# Varying a minibinder against a Chromatiaceae growth inhibitor

An arginine on a target loop stands out at this site, offering both a positive charge and a long side chain to rest against. The target is a growth inhibitor from Chromatiaceae, possibly one domain of it, and the binder is a helical minibinder of 76 residues.

Target sequence: MGDIRRGDIVLAAAAGDYGKPRPWLVVQADKYIGADGPDSILVCPFTSHQETLPYRVPVSLPYGDAVRASWAMTDKLMAVKRERIRASVGRVSSQEFAAIESAIADLLGLALAQ

Starting binder: SLAEEVVRAAKSVDDLSGLQQFDVMEELAARMVDEMTVEEILAAQRRVPEDGSDDSAFVRMALILALVKKKKKLAQ

The two are predicted to dock like this:
């Protein structure tokens, strides 16, 4: 496993309804991802169902030639144990991540600094 | 072909835990890196049905993993 960073798309098998391998967006701050941080990583799942909700943020996930339309489900954040994360397969763009951050902050009732 | 073997494996992993499914997926991806070209992996990706099934999801993820690993290896 290479180094995991905030904004990475990782493959992981979370517990429960998300127990099968699937892609997740890493949303945990880099300073907490290292060996001294929590034993779990905060992640955001994706859906391929078209969404028009403010907490479902559109992203383009590049997988070879087949760019796949997806939505980050910022309302379904969860923690996944480090050992359940198996691969980093890409990153979202900085513009996409900024929109996702804004949606998360809005869901949490936080104001983001400009 | 190896691509056809991945499709067959997708049908057999349903009873496995998610971590066990990853173990199978990683083994298949490693073989694809060794045995297939980028073009062959991309061709296989285009043949994955857009049907939302667990089998198709498994195949798609295995191919994505292989492609990422192959491109990293070729960039080194």
């Amino acid at each position: 496993m290479g180094d995991i960073r905030r904004g990475d798309i990782v493959l992981a098998a979370a517990a429960g309804d998300y127990g099968k391998p699937r892609p997740w967006l890493v949303v945990q701050a880099d300073k907490y991802i290292g060996a001294d941080g929590p034993d779990s990583i905060l992640v955001c799942p994706f859906t391929s169902h078209q969404e028009t909700l403010p907490y479902r943020v559109p992203v383009s996930l590049p997988y070879g030639d087949a760019v796949r339309a997806s939505w980050a489900m910022t309302d379904k954040l969860m923690a996944v144990k480090r050992e359940r994360i198996r691969a980093s397969v890409g990153r979202v763009s900085s513009q996409e991540f900024a929109a996702i951050e804004s949606a998360i902050a809005d869901l949490l009732g936080l104001a983001l600094a400009q | 072909s190896l691509a056809e073997e991945v499709v067959r494996a997708a049908k057999s992993v349903d009873d496995l835990s998610g971590l066990q499914q990853f173990d199978v997926m990683e083994e298949l991806a490693a073989r694809m890196v060794d045995e297939m070209t980028v073009e062959e992996i991309l061709a296989a990706q285009r043949r994955v049905p857009e049907d939302g099934s667990d089998d198709s999801a498994f195949v798609r993820m295995a191919l994505i993993l292989a492609l990422v690993k192959k491109k990293k290896k070729l960039a080194q």

All structures and outcomes here are computed predictions, untested by experiment.

The arginine is target R86. In the starting design, binder helix 2 meets it with D23 and E26, while binder F22 lies among target L11, A12, A13, P21 and R86. Binder helix 3 touches target G64 and D65, and helix 4 reaches target K20, P21, R22, Y63, R68 and V89. Each step makes one change to the parent, meaning the best design so far.

## 1. L65->R

What happens when a leucine on binder helix 4 becomes arginine?

L65->R is a far poorer predicted binder, so the parent stays. The leucine only grazes target A87, yet with arginine the binder cannot be placed reliably. A long, charged side chain may be hard to accommodate here, though there is no dependable structure to confirm it.

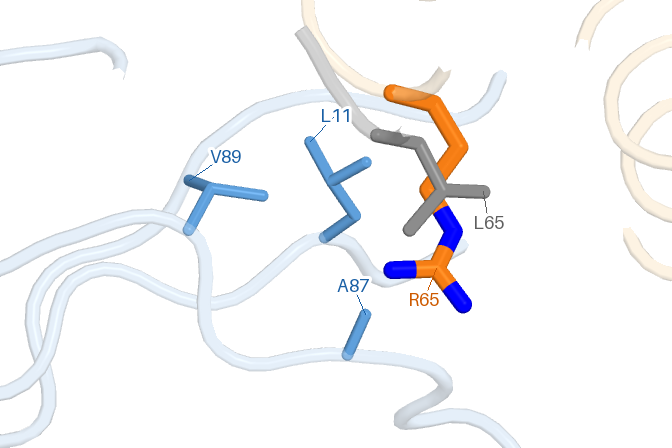
L65->R is shown with the old side chain in gray, the new one in orange, and target L11, A87 and V89 in blue. The close-ups each come from a single predicted structure, whose polar contacts are dashed; the text counts only contacts that most of the models share.

## 2. D14->H

Does it matter if an aspartate in a binder loop becomes histidine?

D14->H outperforms the parent in silico and is carried forward. Neither residue keeps up any contact with the target, so contacts do not explain the gain. Removing a negative charge could affect the loop or the binder's overall electrostatics, but that is conjecture.

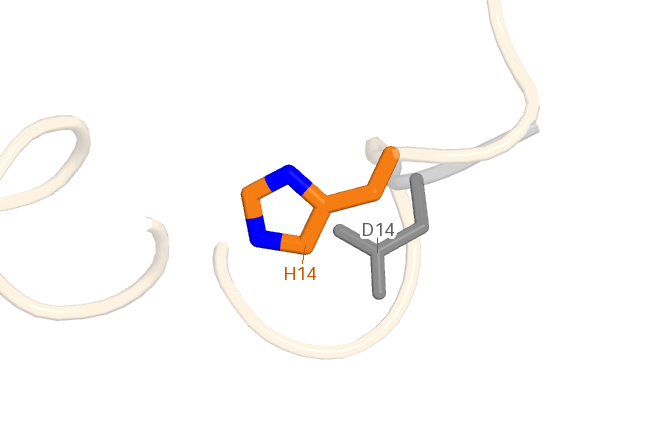
D14->H is shown with no target residue near enough to draw.

## 3. F22->W

How does a larger aromatic ring fare at position 22 of binder helix 2?

F22->W is expected to reduce affinity greatly and is dropped. Tryptophan still meets target L11, P21 and R86 but loses phenylalanine's contacts with A12 and A13, and binder L19 parts from target R84. The bigger ring probably cannot sit as closely against the target strand.

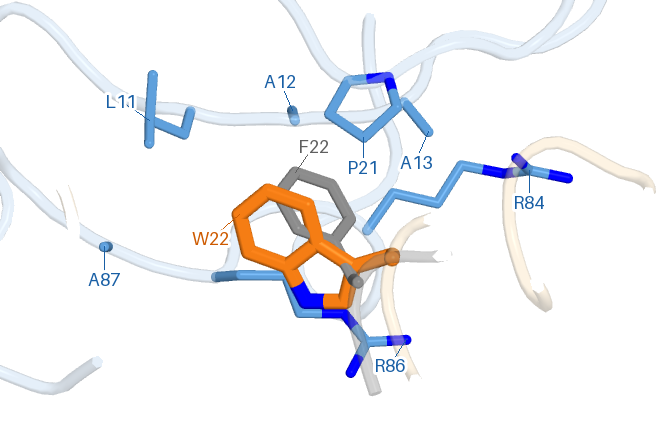
F22->W is shown among target L11, A12, A13, P21, R84 and R86.

## 4. E26->Y

What follows from exchanging a glutamate on binder helix 2 for tyrosine?

E26->Y underperforms in silico, and the parent is retained. Glutamate both rests against target R86 and forms a salt bridge with it. Tyrosine keeps the packing and hydrogen-bonds to the arginine's backbone, but it has no charge, and binder D23 also loses its bridge to R86. The new bond apparently does not repay the lost charge pairing.

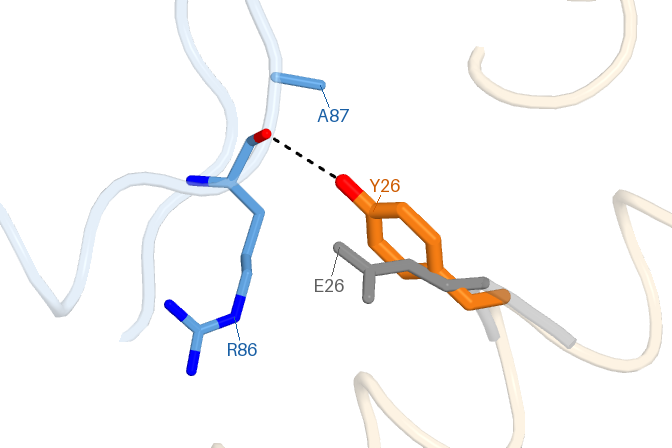
E26->Y appears beside target R86 and A87.

## 5. E26->R

What if the charge at that position is reversed?

With E26->R, predicted affinity falls sharply, so glutamate stays. The new arginine puts a positive charge close to target R86. Binder D23 loses its salt bridge, and binder L19 leaves target R84. Turning attraction into repulsion plausibly explains why this costs more than the neutral tyrosine.

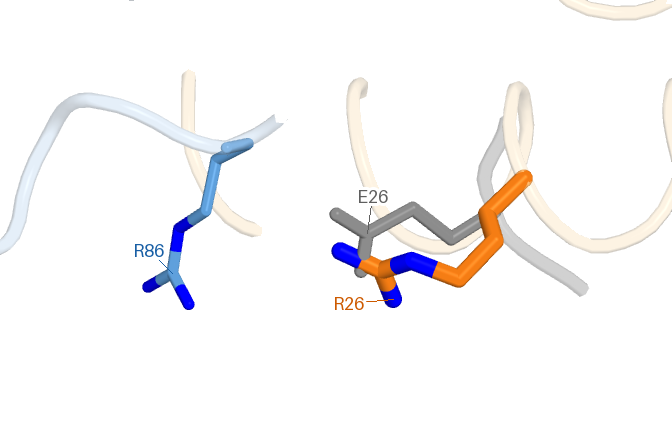
E26->R is drawn with target R86.

## 6. G18->N

What does adding a small polar side chain at a glycine of binder helix 2 do?

G18->N gives a much poorer predicted binder and is set aside. Glycine just brushes target A13, G19 and P21. Asparagine lies against target G19 and K20 and hydrogen-bonds to the G19 backbone, but binder M61 loses target L11, P21 and R22. The added atoms seem to gain local contacts by unseating another part of the interface.

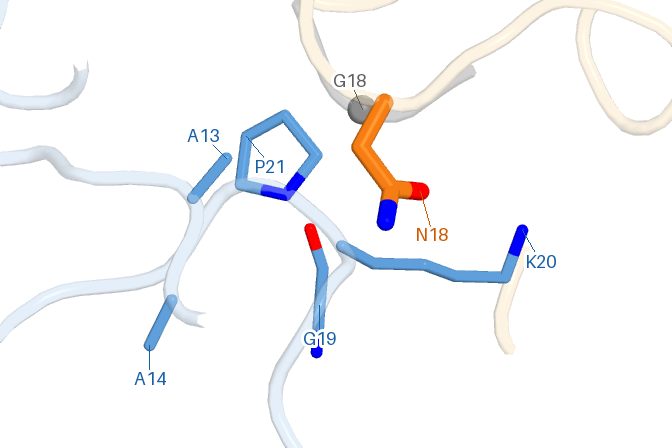
G18->N is shown near target A13, G19, K20 and P21.

## 7. F22->L

How does leucine compare with phenylalanine at binder position 22?

F22->L leaves predicted binding about the same, and the parent keeps F22. Leucine holds on to target A12, A13, P21 and R86 but no longer reaches L11. Elsewhere, binder R46 pairs with target D65 and binder L67 meets target G64, while binder M61 loses target P21. The gains and losses may cancel, and an aromatic ring appears dispensable here.

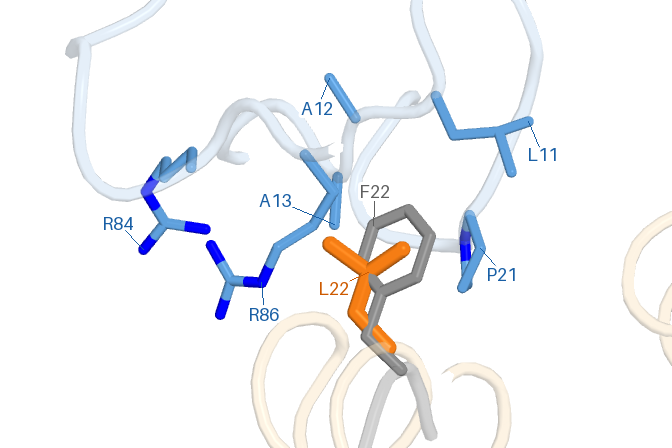
F22->L appears among target L11, A12, A13, P21 and R86.

## 8. D23->L

What is the effect of replacing an aspartate on binder helix 2 with leucine?

D23->L is expected to reduce affinity and is not kept. Aspartate forms a salt bridge with target R86, whereas leucine finds no lasting partner on the target. The arginine seems to benefit from this acid even with binder E26 present.

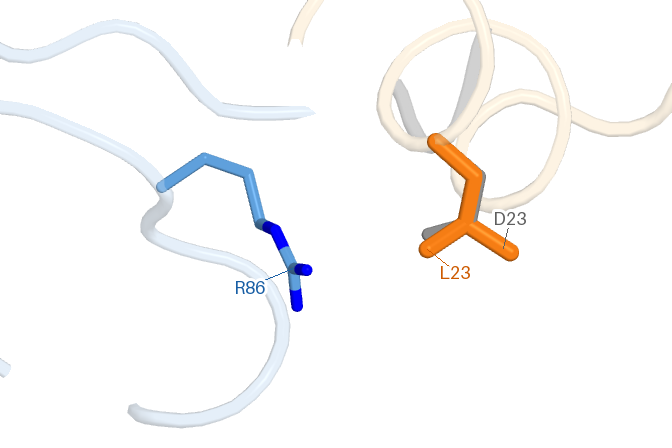
D23->L is shown next to target R86.

## 9. G18->Y

How does the binder respond to an aromatic ring in place of G18?

G18->Y underperforms by a wide margin in silico, so glycine remains. Where glycine lightly touches target A13, G19 and P21, tyrosine yields no trustworthy arrangement of the complex. Together with the asparagine result, this suggests that helix 2 passes too close to the target to fit such side chains.

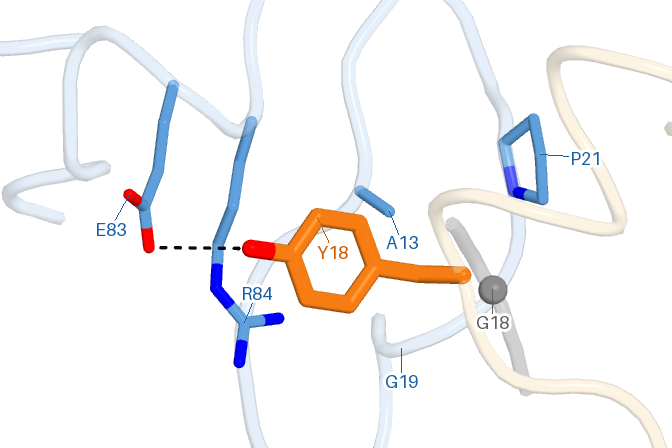
G18->Y is drawn with target A13, G19, P21, E83 and R84.

## 10. L42->E

What happens when a leucine on binder helix 3 becomes an acid?

L42->E performs on a par with the parent in silico and is not adopted. Leucine's contact with target G64 disappears, and glutamate sits near the similarly charged target D65. The contacts alone would suggest a penalty; perhaps the position is exposed enough for water to soften the repulsion.

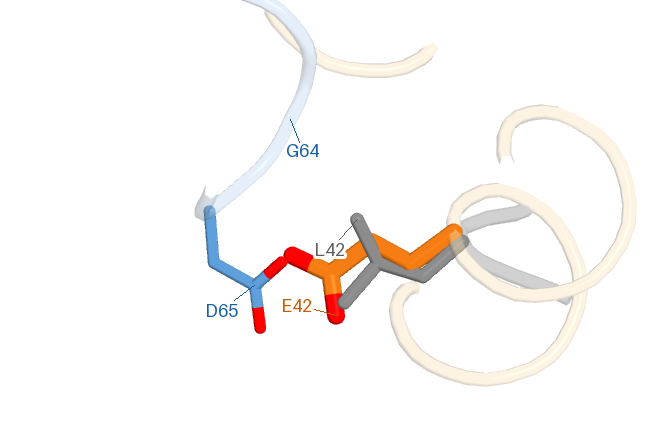
L42->E appears beside target G64 and D65.

## 11. F22->Y

What difference does a hydroxyl on the ring of binder F22 make?

A large drop in predicted affinity follows F22->Y, and the parent stands. Tyrosine keeps target L11, P21 and R86 and hydrogen-bonds to the backbone of target A87. Like tryptophan, however, it loses target A12 and A13, and here binder E26 also loses its salt bridge to R86. This pocket seems unsuited to side chains larger or more polar than phenylalanine.

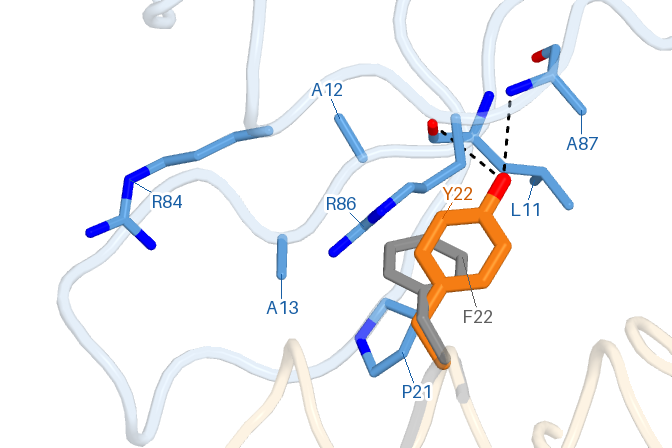
F22->Y is shown among target L11, A12, A13, P21, R86 and A87.

## 12. G18->L

How does an aliphatic side chain fare at binder position 18?

G18->L is a far poorer predicted binder and is discarded. Glycine's glancing approach to target A13, G19 and P21 gives way to a complex that cannot be modelled with confidence. Polar, aromatic and aliphatic replacements all cost heavily, which points to limited space or a backbone shape that needs glycine.

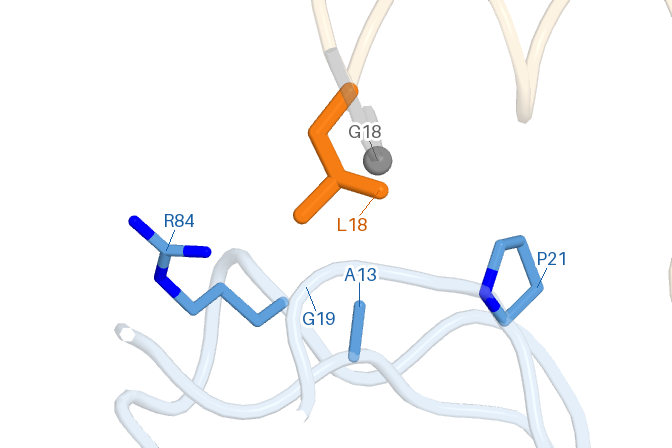
G18->L is drawn near target A13, G19, P21 and R84.

## 13. E26->W

What comes of putting a broad indole ring at binder position 26?

E26->W underperforms the parent in silico and is left behind. Tryptophan only skims target R86 and A87, giving up glutamate's packing and salt bridge, and binder D23 again loses its own bridge. Every replacement of E26 has this side effect, so the glutamate may hold the arginine where D23 can reach it.

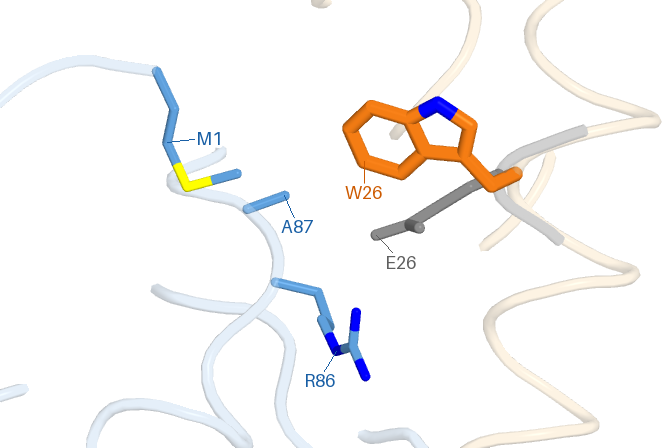
E26->W appears with target M1, R86 and A87.

## 14. R60->Q

Binder R60, on helix 4, lies near the positive charge of target R68. What does a neutral glutamine do there?

R60->Q is expected to reduce affinity, so arginine stays. Glutamine removes the like-charge pairing and still touches target Y63, but it gives up the packing against R68, and binder L19 loses target R84. Binder Q45 gains a hydrogen bond to the Y63 backbone, and binder E50 meets target R68. The lost packing may outweigh these gains, though the contacts give no clear explanation.

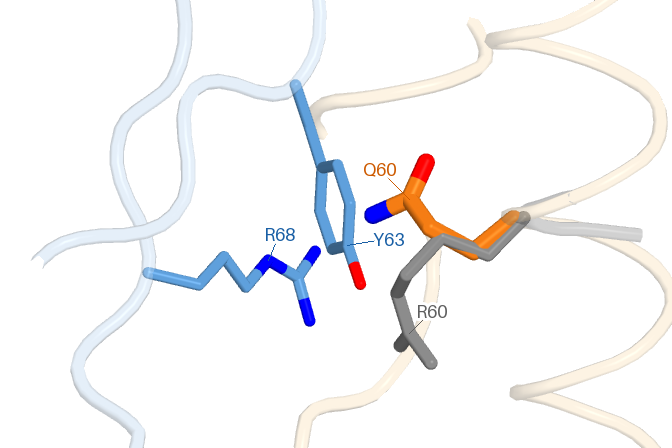
R60->Q is shown with target Y63 and R68.

## 15. I64->Q

What if a hydrophobic contact residue on binder helix 4 becomes polar?

I64->Q is a better predicted binder and becomes the parent, with H14 retained. Isoleucine rests against target Y63 and V89. Glutamine lets go of V89, keeps Y63 and hydrogen-bonds to the backbone of target G64. Binder R46 also gains a salt bridge to target D65, and binder L67 settles against G64. An amide probably suits this target loop because its backbone offers polar groups that isoleucine cannot bond with.

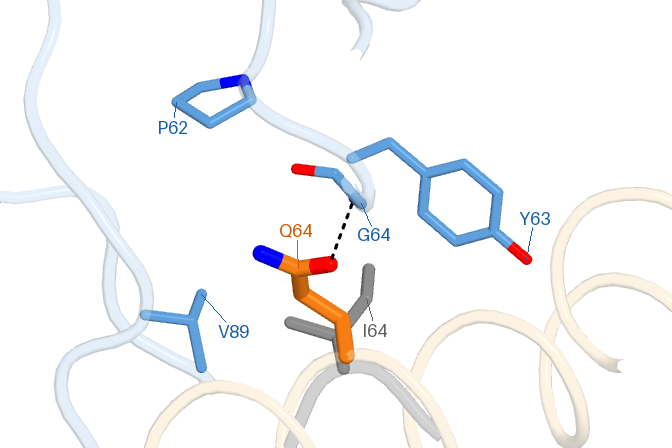
I64->Q appears among target P62, Y63, G64 and V89.

## 16. D54->Q

What is the result of trading an acid on binder helix 4 for an amide?

D54->Q makes little difference to predicted affinity, and the parent keeps D54. The salt bridge to target K20 is replaced by simple packing against that lysine. Salt bridges open to water often contribute little, which may be the case here.

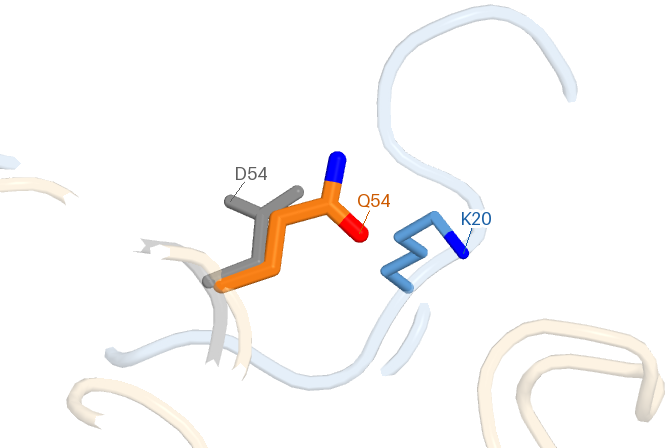
D54->Q is drawn beside target K20.

## 17. F22->L

How does leucine at binder position 22 fare in a parent that carries Q64?

This time F22->L outperforms the parent in silico and is kept. Leucine now matches phenylalanine's reach, touching target L11 as well as A12, A13, P21 and R86. Binder Q64 adds a hydrogen bond to the backbone of target V89, and binder L65 closes onto target L11 and V89. Only I64->Q separates this parent from that of step 7, so the benefit appears to depend on it. The smaller leucine may let helix 4 settle where glutamine can make use of the fit.

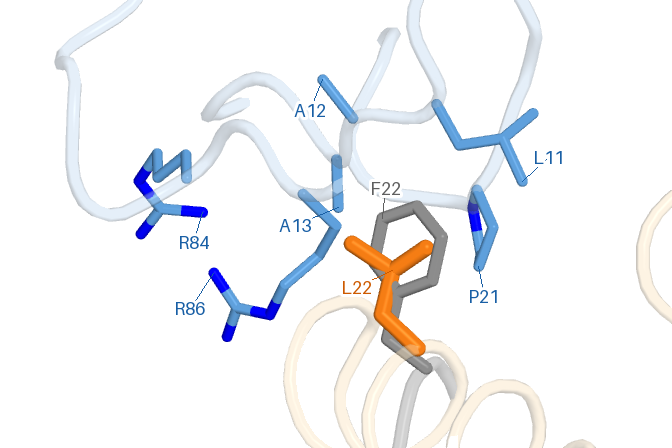
F22->L is shown with target L11, A12, A13, P21 and R86.

## 18. L42->I

Does moving the side-chain branch at binder position 42 matter?

L42->I is about as good a predicted binder as the parent, which is retained. Leucine touches target G64 and D65, while isoleucine touches only D65. As with glutamate in step 10, losing the G64 contact seems to cost little.

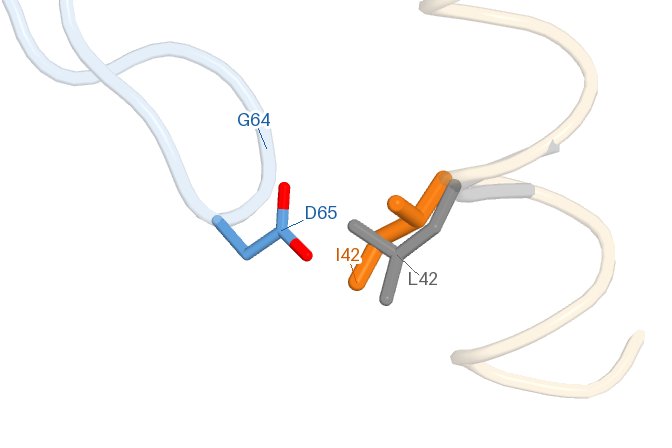
L42->I appears next to target G64 and D65.

## What the predictions favor

The best design overall comes from step 17. It carries D14->H + F22->L + I64->Q, far outperforms the start in silico, and has a confidently modelled interface.

Final binder: SLAEEVVRAAKSVHDLSGLQQLDVMEELAARMVDEMTVEEILAAQRRVPEDGSDDSAFVRMALQLALVKKKKKLAQ

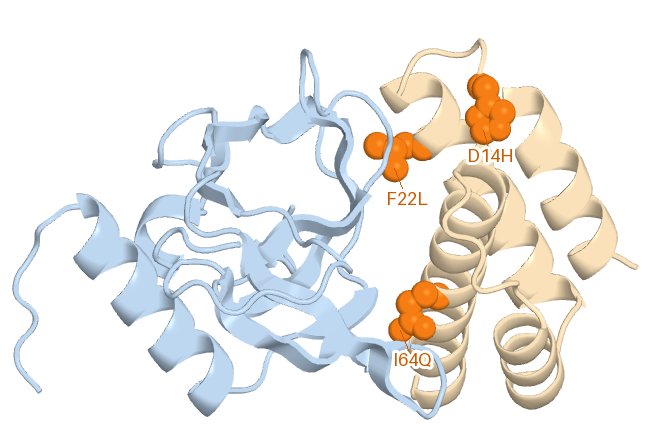
The whole final complex shows the target in pale blue, the binder in pale orange, and the side chains that differ from the start as orange spheres.

On binder helix 2, the predictions favor acids at positions 23 and 26, facing target R86. The uncharged replacements lower predicted affinity, and a positive charge at 26 lowers it most. Position 22 needs a moderately sized hydrophobic side chain for the patch formed by target L11, A12, A13 and P21. Phenylalanine serves and leucine does better alongside Q64, while tyrosine and tryptophan are best avoided. Position 18 is best left as glycine.

On binder helix 4, the predictions favor glutamine at 64, bonding to the backbone of target G64 and V89. They prefer leucine to arginine at 65, against target L11 and V89, and arginine to glutamine at 60, despite the nearby target R68. Histidine is favored over aspartate at binder position 14 for reasons the contacts do not reveal, and positions 42 and 54 tolerate the changes tried.

In these models the target wants acids around its arginine, a snug hydrophobic fit beside it and a polar partner for its accessible backbone. A new hydrogen bond is a poor trade when it displaces that packing or charge pairing.